Nanobody variants against PTS family cellobiose porter component IIA

The target is PTS family cellobiose porter component IIA, from the Terrabacteria group.

Target sequence: MDGLELVAFQIISSVGTARSCYIEAIQEAKNGNFDTAHSLIKEGEENYVTGHHAHAELIQKEANEENIPFSLILMHAEDQLMSAEAFKIIAEEFIEIHQQLQQ

Starting nanobody, numbered sequentially along the chain: EVQLVESGGGLVQPGGSLRLSCAASGFTGDFFSEAWYRQAPGKGRELVAGIIEDFLAAYADSVKGRFTISRDNAKNTLYLQMNSLRPEDTAVYYCAARAGRYTSSPTRNSYWGQGTLVTVSS

Predicted structure:
Amino acid sequence: MDGLELVAFQIISSVGTARSCYIEAIQEAKNGNFDTAHSLIKEGEENYVTGHHAHAELIQKEANEENIPFSLILMHAEDQLMSAEAFKIIAEEFIEIHQQLQQ
Amino acid sequence: EVQLVESGGGLVQPGGSLRLSCAASGFTGDFFSEAWYRQAPGKGRELVAGIIEDFLAAYADSVKGRFTISRDNAKNTLYLQMNSLRPEDTAVYYCAARAGRYTSSPTRNSYWGQGTLVTVSS
């Protein structure tokens, strides 16, 4: 399928930014900067939605019986999506833990 | 402050080659992703090539096999090697980069250069 390589690049770039935001949110929470940490979660979500939307379009094409050939860059896009989802959950939990420790 | 400056554009005949450079300054970390975009007169800006963490490259179908994106970490410079140039490659070329969270300004997730003109004409 034409353009698949660039779609994968766009997914990876967007969700990589999201994951970086989530990791930084953990660091801000460790320093007691909880407003900044929550703002970073929100920024991460905005970037994640961009990548998830592009991924959802690929899923729709496959469901419509379009051939989506296997490629390592597309597989990498999939693993970055999963990684970003996991780091959001982890970051939210660490923010909560550090808030409790400040009490 | 992060600055991206493109160079290497110019006038070249069809079938010729050019190498574009994008030098980054004011940056103390690594860019997560970097890309080249181009904008032809009267058209929108389109993604030409991208690179993730200095090794995972992707190309638009229209340039695949002719263009190569690469990075020199020692010089903090992104390159686009353009071979077998065609008149339809005529455009202003821009480099773009996304920094990791720790190095981004609060108001931006990405940075853009000013552009360098490539003209492919007989």

All structures and binding effects here are predicted by computation, and none is measured experimentally.

Variant 1. The starting nanobody, the first working design, takes two swaps in CDR2: G to L at position 50 and L to M at position 56. Predicted affinity decreases sharply. Beforehand, binder G50 grazes target F9 and binder L56 rests against target I73 and H76. The variant cannot be placed reliably on the target, so there are no new contacts to compare, and neither swap can be blamed alone.

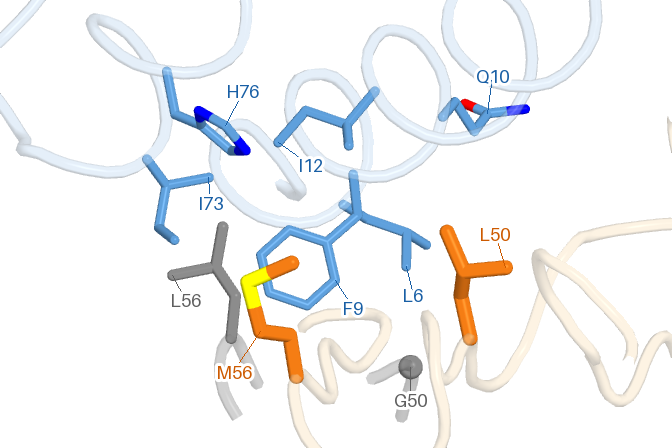
G to L at position 50 and L to M at position 56 near target F9, I73 and H76, with old side chains gray, new ones orange and target residues blue. Each close-up shows one of several predicted models, with close polar atoms joined by dashes; the text goes by what most predictions agree on, which may be fewer bonds.

Variant 2. The swaps are A to R at position 58 in CDR2 and R to H at position 98 in CDR3. Together they are predicted to impair binding. In the working design, A58 lies against target E5 and F9, while R98 hydrogen-bonds to target T17 and N47. No dependable complex emerges for the variant, leaving crowding at 58 and lost reach at 98 as possibilities only.

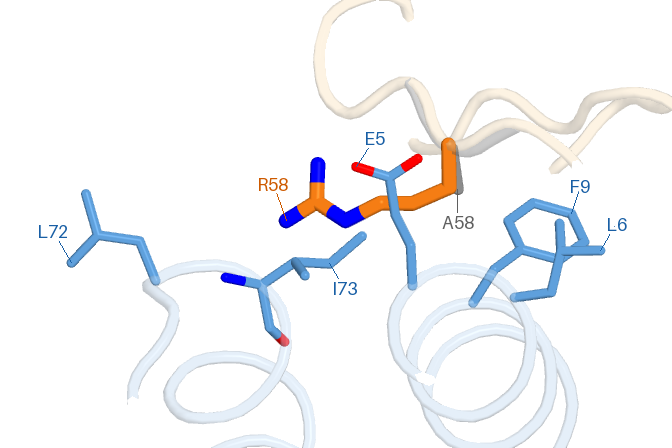
A to R at position 58, overlaid on the earlier design's pose near target E5, L6 and F9.

Variant 3. Y to W at position 59, in CDR2, gives much lower predicted affinity. Binder Y59 has a backbone hydrogen bond with target E5, but with tryptophan the binding geometry becomes uncertain. That bond does not itself require tyrosine, so the larger ring may be disturbing the surrounding structure.

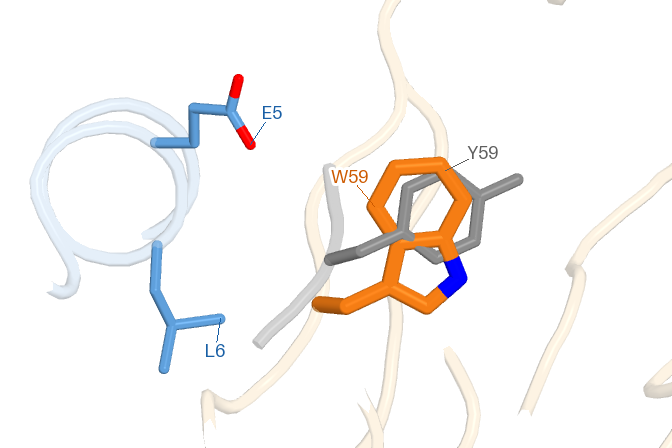
Y to W at position 59, with target E5 and L6.

Variant 4. I to L at position 52, in CDR2, is predicted to improve binding. Isoleucine contacts target F9, I12 and S13, whereas leucine keeps to the hydrophobic F9 and I12. Binder A58 gains target L6, although binder F32 loses target I12, binder S33 loses target F9, and binder Y59 gives up its backbone bond. Moving the side-chain branch away from the backbone may fit this nonpolar patch better. The variant becomes the working design.

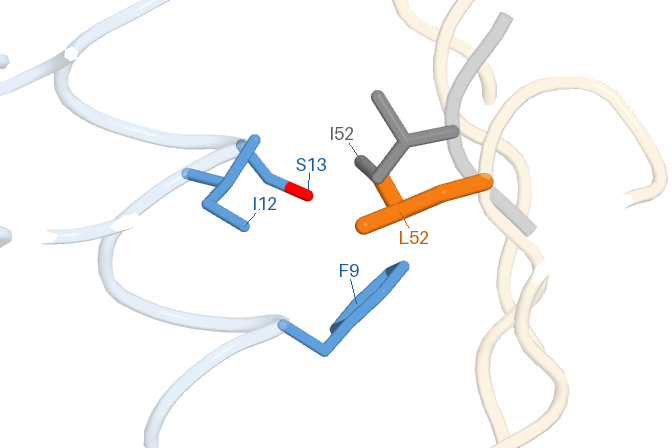
I to L at position 52, with target F9, I12 and S13.

Variant 5. CDR3 receives R to P at position 101 and N to S at position 109. Predicted affinity decreases. Proline sits against target S20 and I23 and removes a positive charge near target R19, but the backbone hydrogen bond to target S20 disappears. Position 109 trades contact with target T17 and a hydrogen bond to S20 for a bond to target E43. Lost bonding to S20 may outweigh the gains, and neither swap is kept.

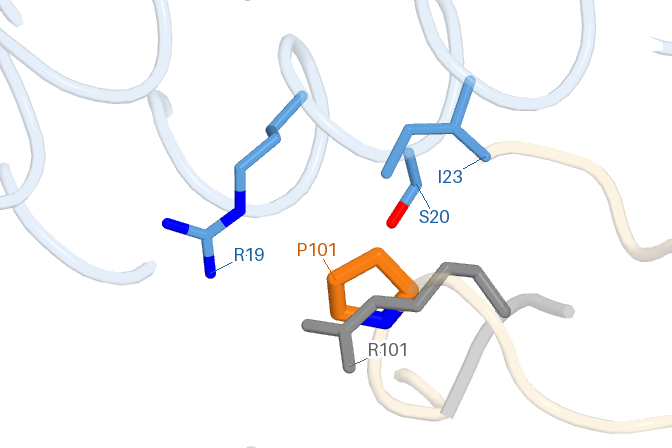
R to P at position 101 near target R19, S20 and I23, with the old binder overlaid on the new pose.

Variant 6. With S to Q at position 33, in CDR1, predicted affinity is lower. Glutamine preserves serine's hydrogen bond to target S13 and adds packing against target F9 and S13, but the nanobody shifts. Binder F32 leaves target G16, R98 stops packing against target S13, and R101 loses its backbone bond to target S20. The longer side chain seems to gain its contacts at the expense of the wider interface.

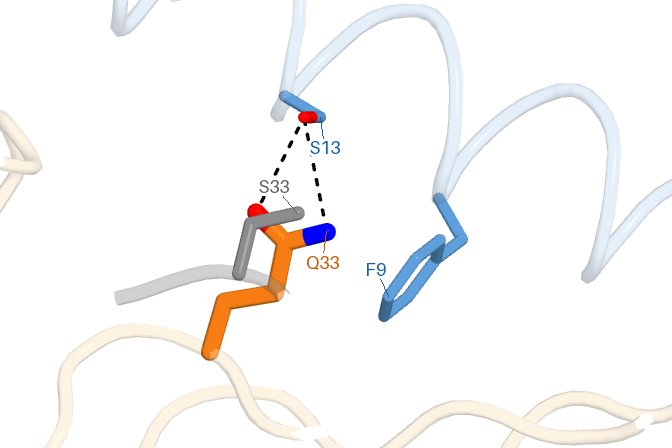
S to Q at position 33, with target F9 and S13.

Variant 7. The swap is L to F at position 56, in CDR2, and predicted affinity increases. Both side chains lie against target E5 and I73, so the broad aromatic ring probably covers the same surface more fully. Elsewhere, binder R101 gains a hydrogen bond to target Q80 and binder Y102 loses contact with target I23. F56 joins the working design.

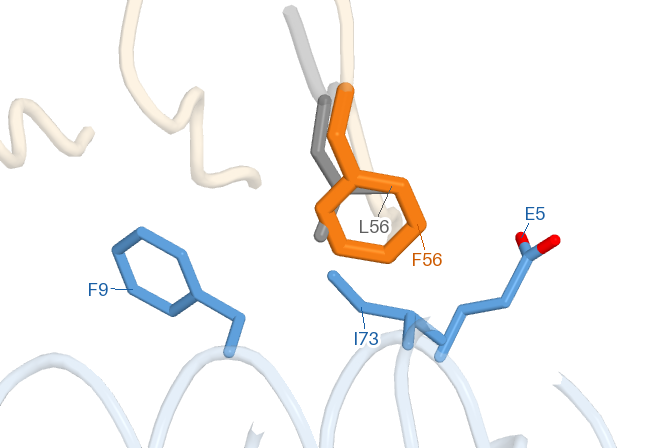
L to F at position 56, with target E5, F9 and I73.

Variant 8. P to Q at position 106, in CDR3, leaves predicted affinity essentially unchanged. Proline rests against target E24, while glutamine finds no lasting partner, and the bond from binder R101 to target Q80 also goes. Neither contact appears to matter much. The working design keeps P106.

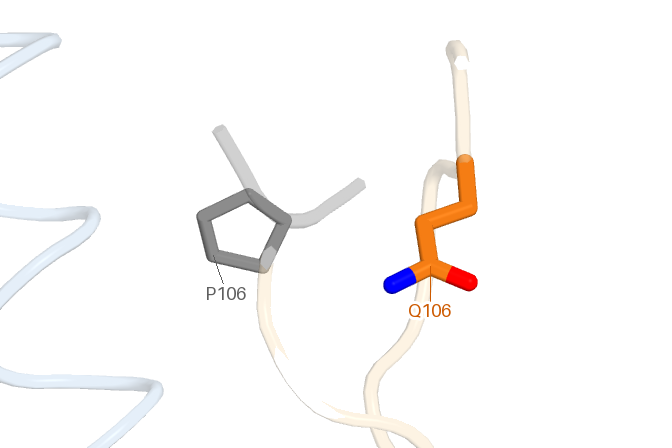
P to Q at position 106, with the old binder overlaid on the new pose and no target residue near enough to draw.

Variant 9. I to L at position 51 is paired with F to A at position 56, both in CDR2. The pair is predicted to impair binding severely. Position 51 only brushes target F9 with either residue, but alanine at 56 surrenders the ring's contacts with target E5 and I73. Binder R101 also loses target Q80, while Y102 regains target I23. Removing the ring is the likelier cause, although the swaps are not separated.

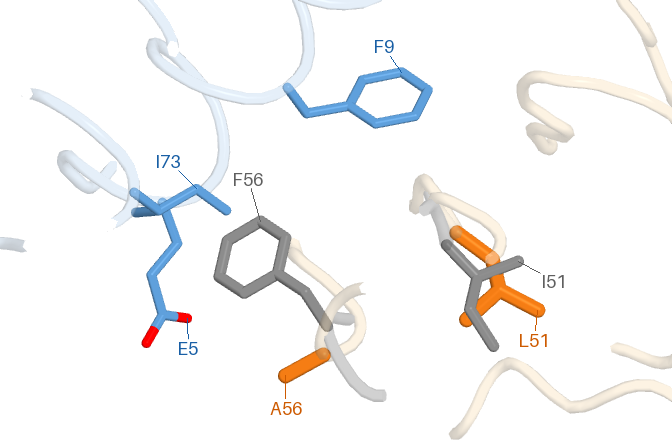
I to L at position 51 and F to A at position 56, with target E5, F9 and I73.

Variant 10. CDR1 takes F to T at position 32 and S to L at position 33. Predicted affinity is far lower. Binder F32's packing against target S13 and G16 is lost, as is S33's hydrogen bond to target S13, and neither replacement holds a stable contact. The nanobody moves, and its E34 bonds to S13 instead. CDR3 loses hydrogen bonds to target T17, S20 and Q80, which suggests that this part of CDR1 helps seat the whole binder.

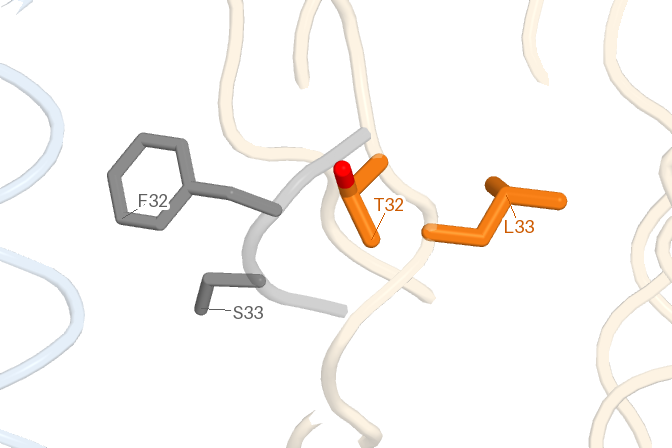
F to T at position 32 and S to L at position 33, with the old binder overlaid on the new pose and no target residue near enough to draw.

Variant 11. R to L at position 98, in CDR3, brings a large decrease in predicted affinity. Arginine lies along target S13 and hydrogen-bonds to target T17, while leucine hardly reaches either. Binder G100 also loses its backbone bond to target S20. A shorter side chain that cannot donate hydrogen bonds seems poorly matched to this hydroxyl-rich stretch of helix.

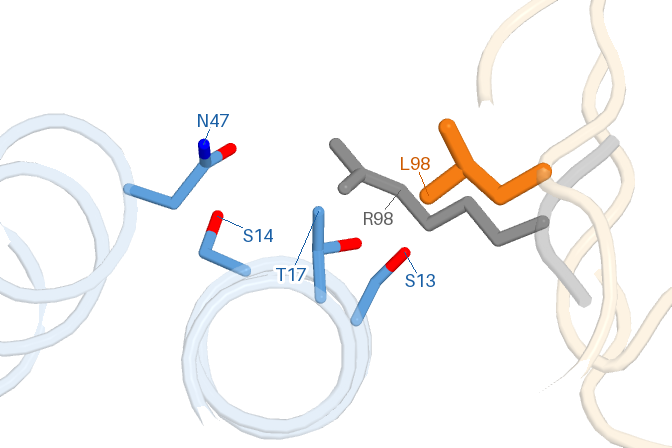
R to L at position 98, with target S13, S14, T17 and N47.

Variant 12. The swaps are G to Y at position 100 and P to K at position 106, both in CDR3. Predicted affinity is higher. Glycine's backbone bond to target S20 gives way to tyrosine packing against target G16, where the absence of a side chain leaves room for a ring. Lysine loses proline's contact with target E24 and finds no steady replacement. Binder R101 trades target Q80 for packing and a salt bridge with E24, and Y102 gains target S20. The benefit may come from the ring or from the rearranged loop contacts, and both swaps enter the working design.

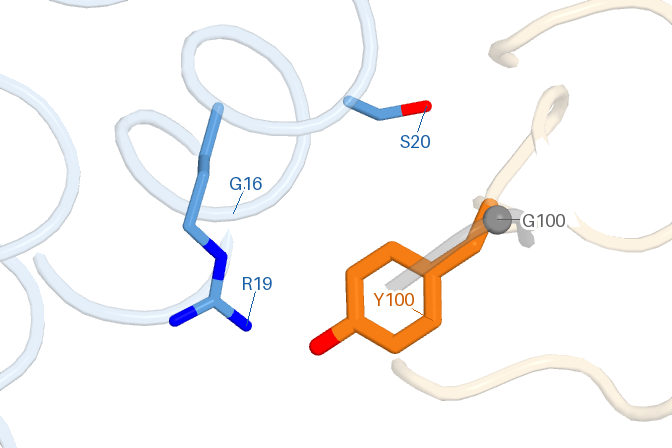
G to Y at position 100, with target G16, R19 and S20.

Variant 13. F to I at position 32 in CDR1, together with Y to V at position 59 in CDR2, is predicted to improve binding. Isoleucine keeps the contact with target G16 but not S13, and position 59 only skims target L6 before and after. Binder S33 gains target F9, R98 adds a hydrogen bond to target N47, and R101 settles against target S20. Binder Y100 meanwhile leaves G16, and R101 loses its salt bridge to target E24. The smaller side chains may let their neighbors fit better, but the credit cannot be divided. Both swaps are carried forward.

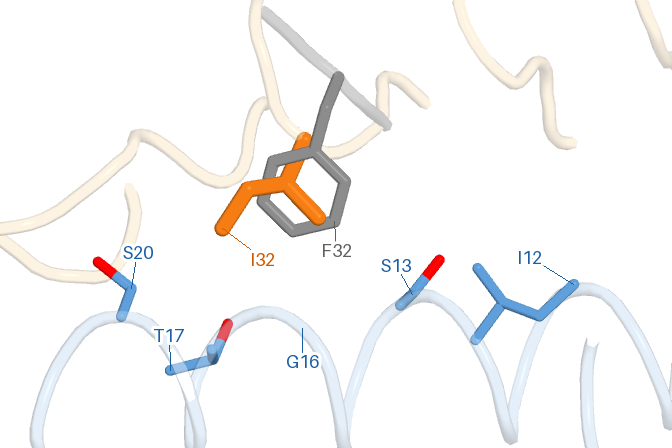
F to I at position 32, with target S13, G16 and T17.

Variant 14. With G to V at position 50, in CDR2, predicted affinity decreases steeply. Glycine makes only glancing contact with target L6 and F9, yet valine leaves the nanobody without a trustworthy placement. This isolated swap suggests that glycine is useful for the space it leaves beside those target side chains.

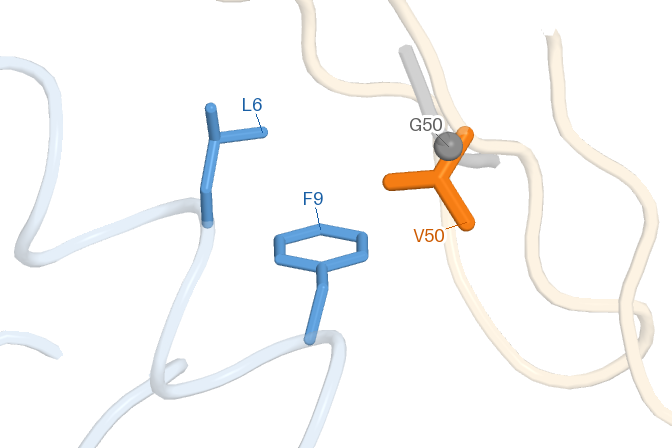
G to V at position 50, with target L6 and F9.

Variant 15. R to N at position 98, in CDR3, is predicted to impair binding. Arginine runs along target S13 and S14 and hydrogen-bonds to target T17 and N47, whereas asparagine bonds only to S13. Binder I32 and S33 pick up packing against target T17 and S13, respectively, while R101 loses its packing against target S20. A short polar residue apparently does only part of arginine's job.

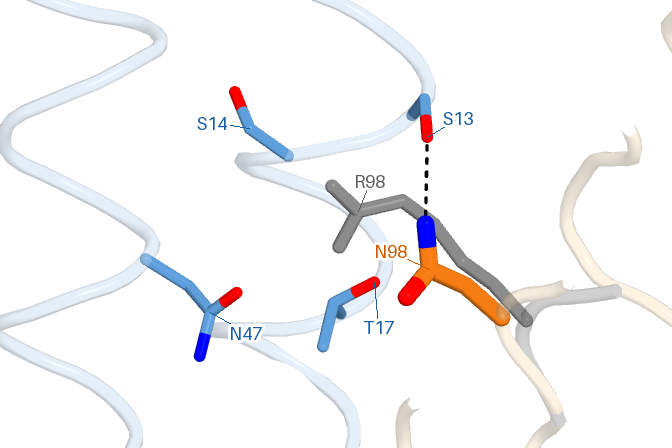
R to N at position 98, with target S13, S14, T17 and N47.

Variant 16. After F to W at position 55, in CDR2, predicted affinity is about the same. Phenylalanine scarcely meets target I73 and H76, while the larger tryptophan rests against them. The contacts do not explain why this added packing brings no benefit. The working design retains F55.

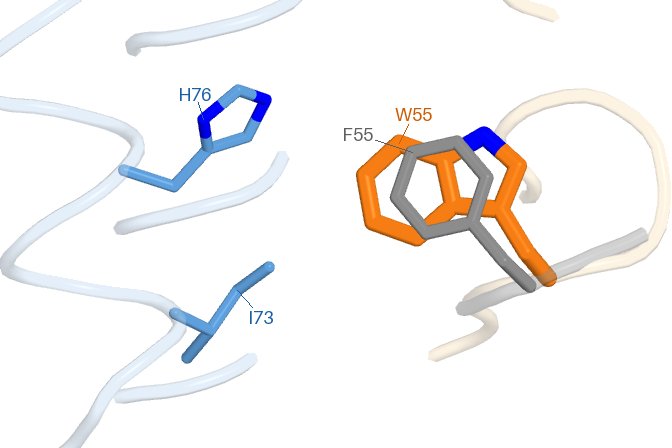
F to W at position 55, with target I73 and H76.

Variant 17. F to P at position 56, in CDR2, is predicted to impair binding greatly. Proline holds none of the ring's contacts with target E5 and I73, and it may also constrain the loop. Binder F55 takes up I73 and R98 bonds to target S13, while R101 loses packing against target S20. As with the alanine-containing variant, the result points to a need for bulk at 56.

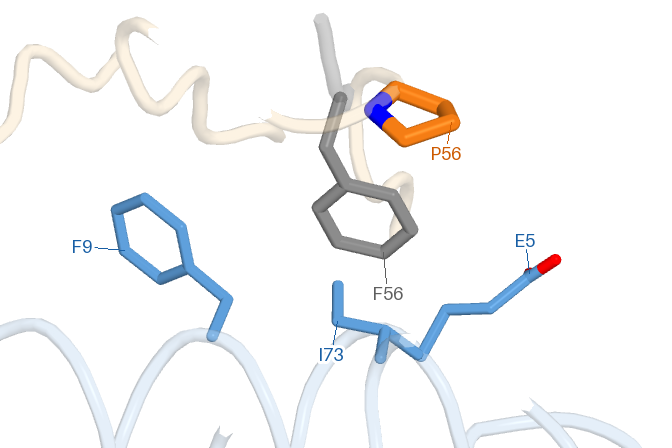
F to P at position 56, with target E5, F9 and I73.

Variant 18. G to L at position 50 in CDR2 is combined with N to H at position 109 in CDR3. Predicted affinity is much lower. Leucine presses against target M1 and F9, but binder A35 loses F9, and framework residue L47 leaves target L6 and F9 for M1. Histidine keeps asparagine's contact with target T17 and adds a hydrogen bond to target S20. Crowding at 50 would fit the earlier valine and leucine results, though a cost from histidine cannot be excluded.

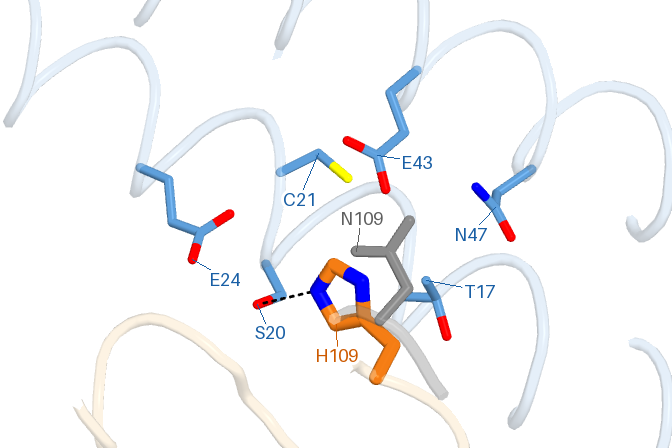
N to H at position 109, with target T17, S20 and E43.

Variant 19. CDR3 takes R to T at position 101 and Y to G at position 102, and predicted affinity decreases markedly. Binder R101 contacts target S20, E24 and L40, with a backbone bond to S20 and a salt bridge to target E43. Binder Y102 covers target S20, I23 and E24. The replacements merely graze E24, and new contacts from binder S33 and R98 to target S13 do not appear to compensate. Lost packing and charge pairing probably explain the result, with each swap's share unknown.

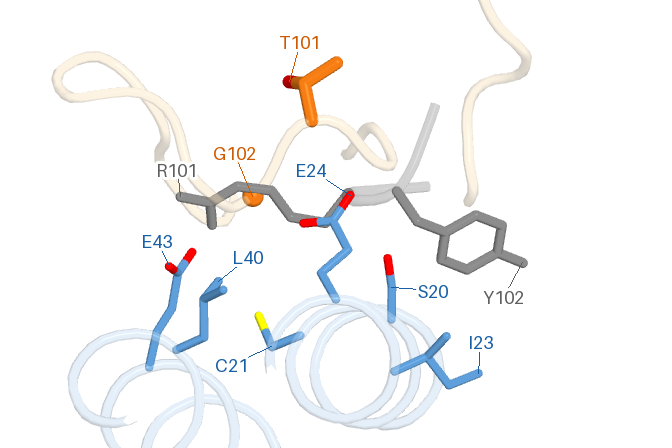
R to T at position 101 and Y to G at position 102, with target S20, I23, E24, L40 and E43.

The best design overall is variant 13, whose predicted affinity is far higher than the starting nanobody's and whose interface is modelled with confidence. It differs from the start by carrying I32, L52, F56, V59, Y100 and K106.

Final sequence: EVQLVESGGGLVQPGGSLRLSCAASGFTGDFISEAWYRQAPGKGRELVAGILEDFFAAVADSVKGRFTISRDNAKNTLYLQMNSLRPEDTAVYYCAARAYRYTSSKTRNSYWGQGTLVTVSS

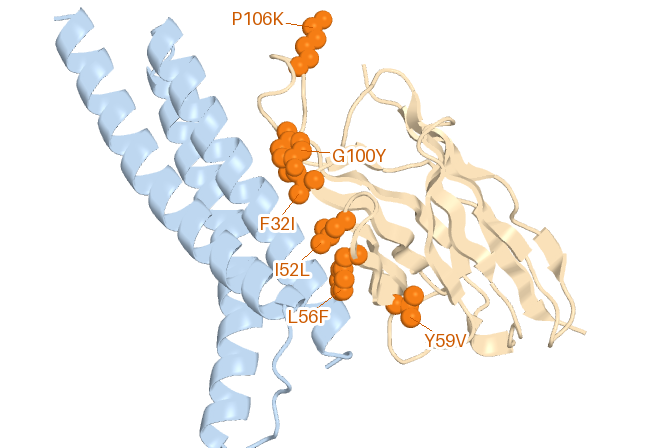
The whole final complex, with the target pale blue, the binder pale orange and the side chains that differ from the start as orange spheres.

Against this target, the predictions favor a close hydrophobic fit around target L6, F9, I12 and I73, supplied by binder A35, L47, L52, F56 and A58. Leucine at 52 and an aromatic ring at 56 each improve predicted binding as single swaps. Beside them, glycine at 50 appears to preserve needed space, and a small serine at 33 bonds to target S13 without displacing the binder.

Along the more polar surface, the predictions favor long side chains: binder R98 reaching target T17 and N47, R101 pairing with target E43, and Y102 covering target S20, I23 and E24. Binder I32 with V59, and Y100 with K106, are supported only as pairs. The predictions argue against added bulk at 50, longer side chains at 33, tryptophan at 59, small residues or proline at 56, shorter residues at 98, and trimming 101 and 102 together.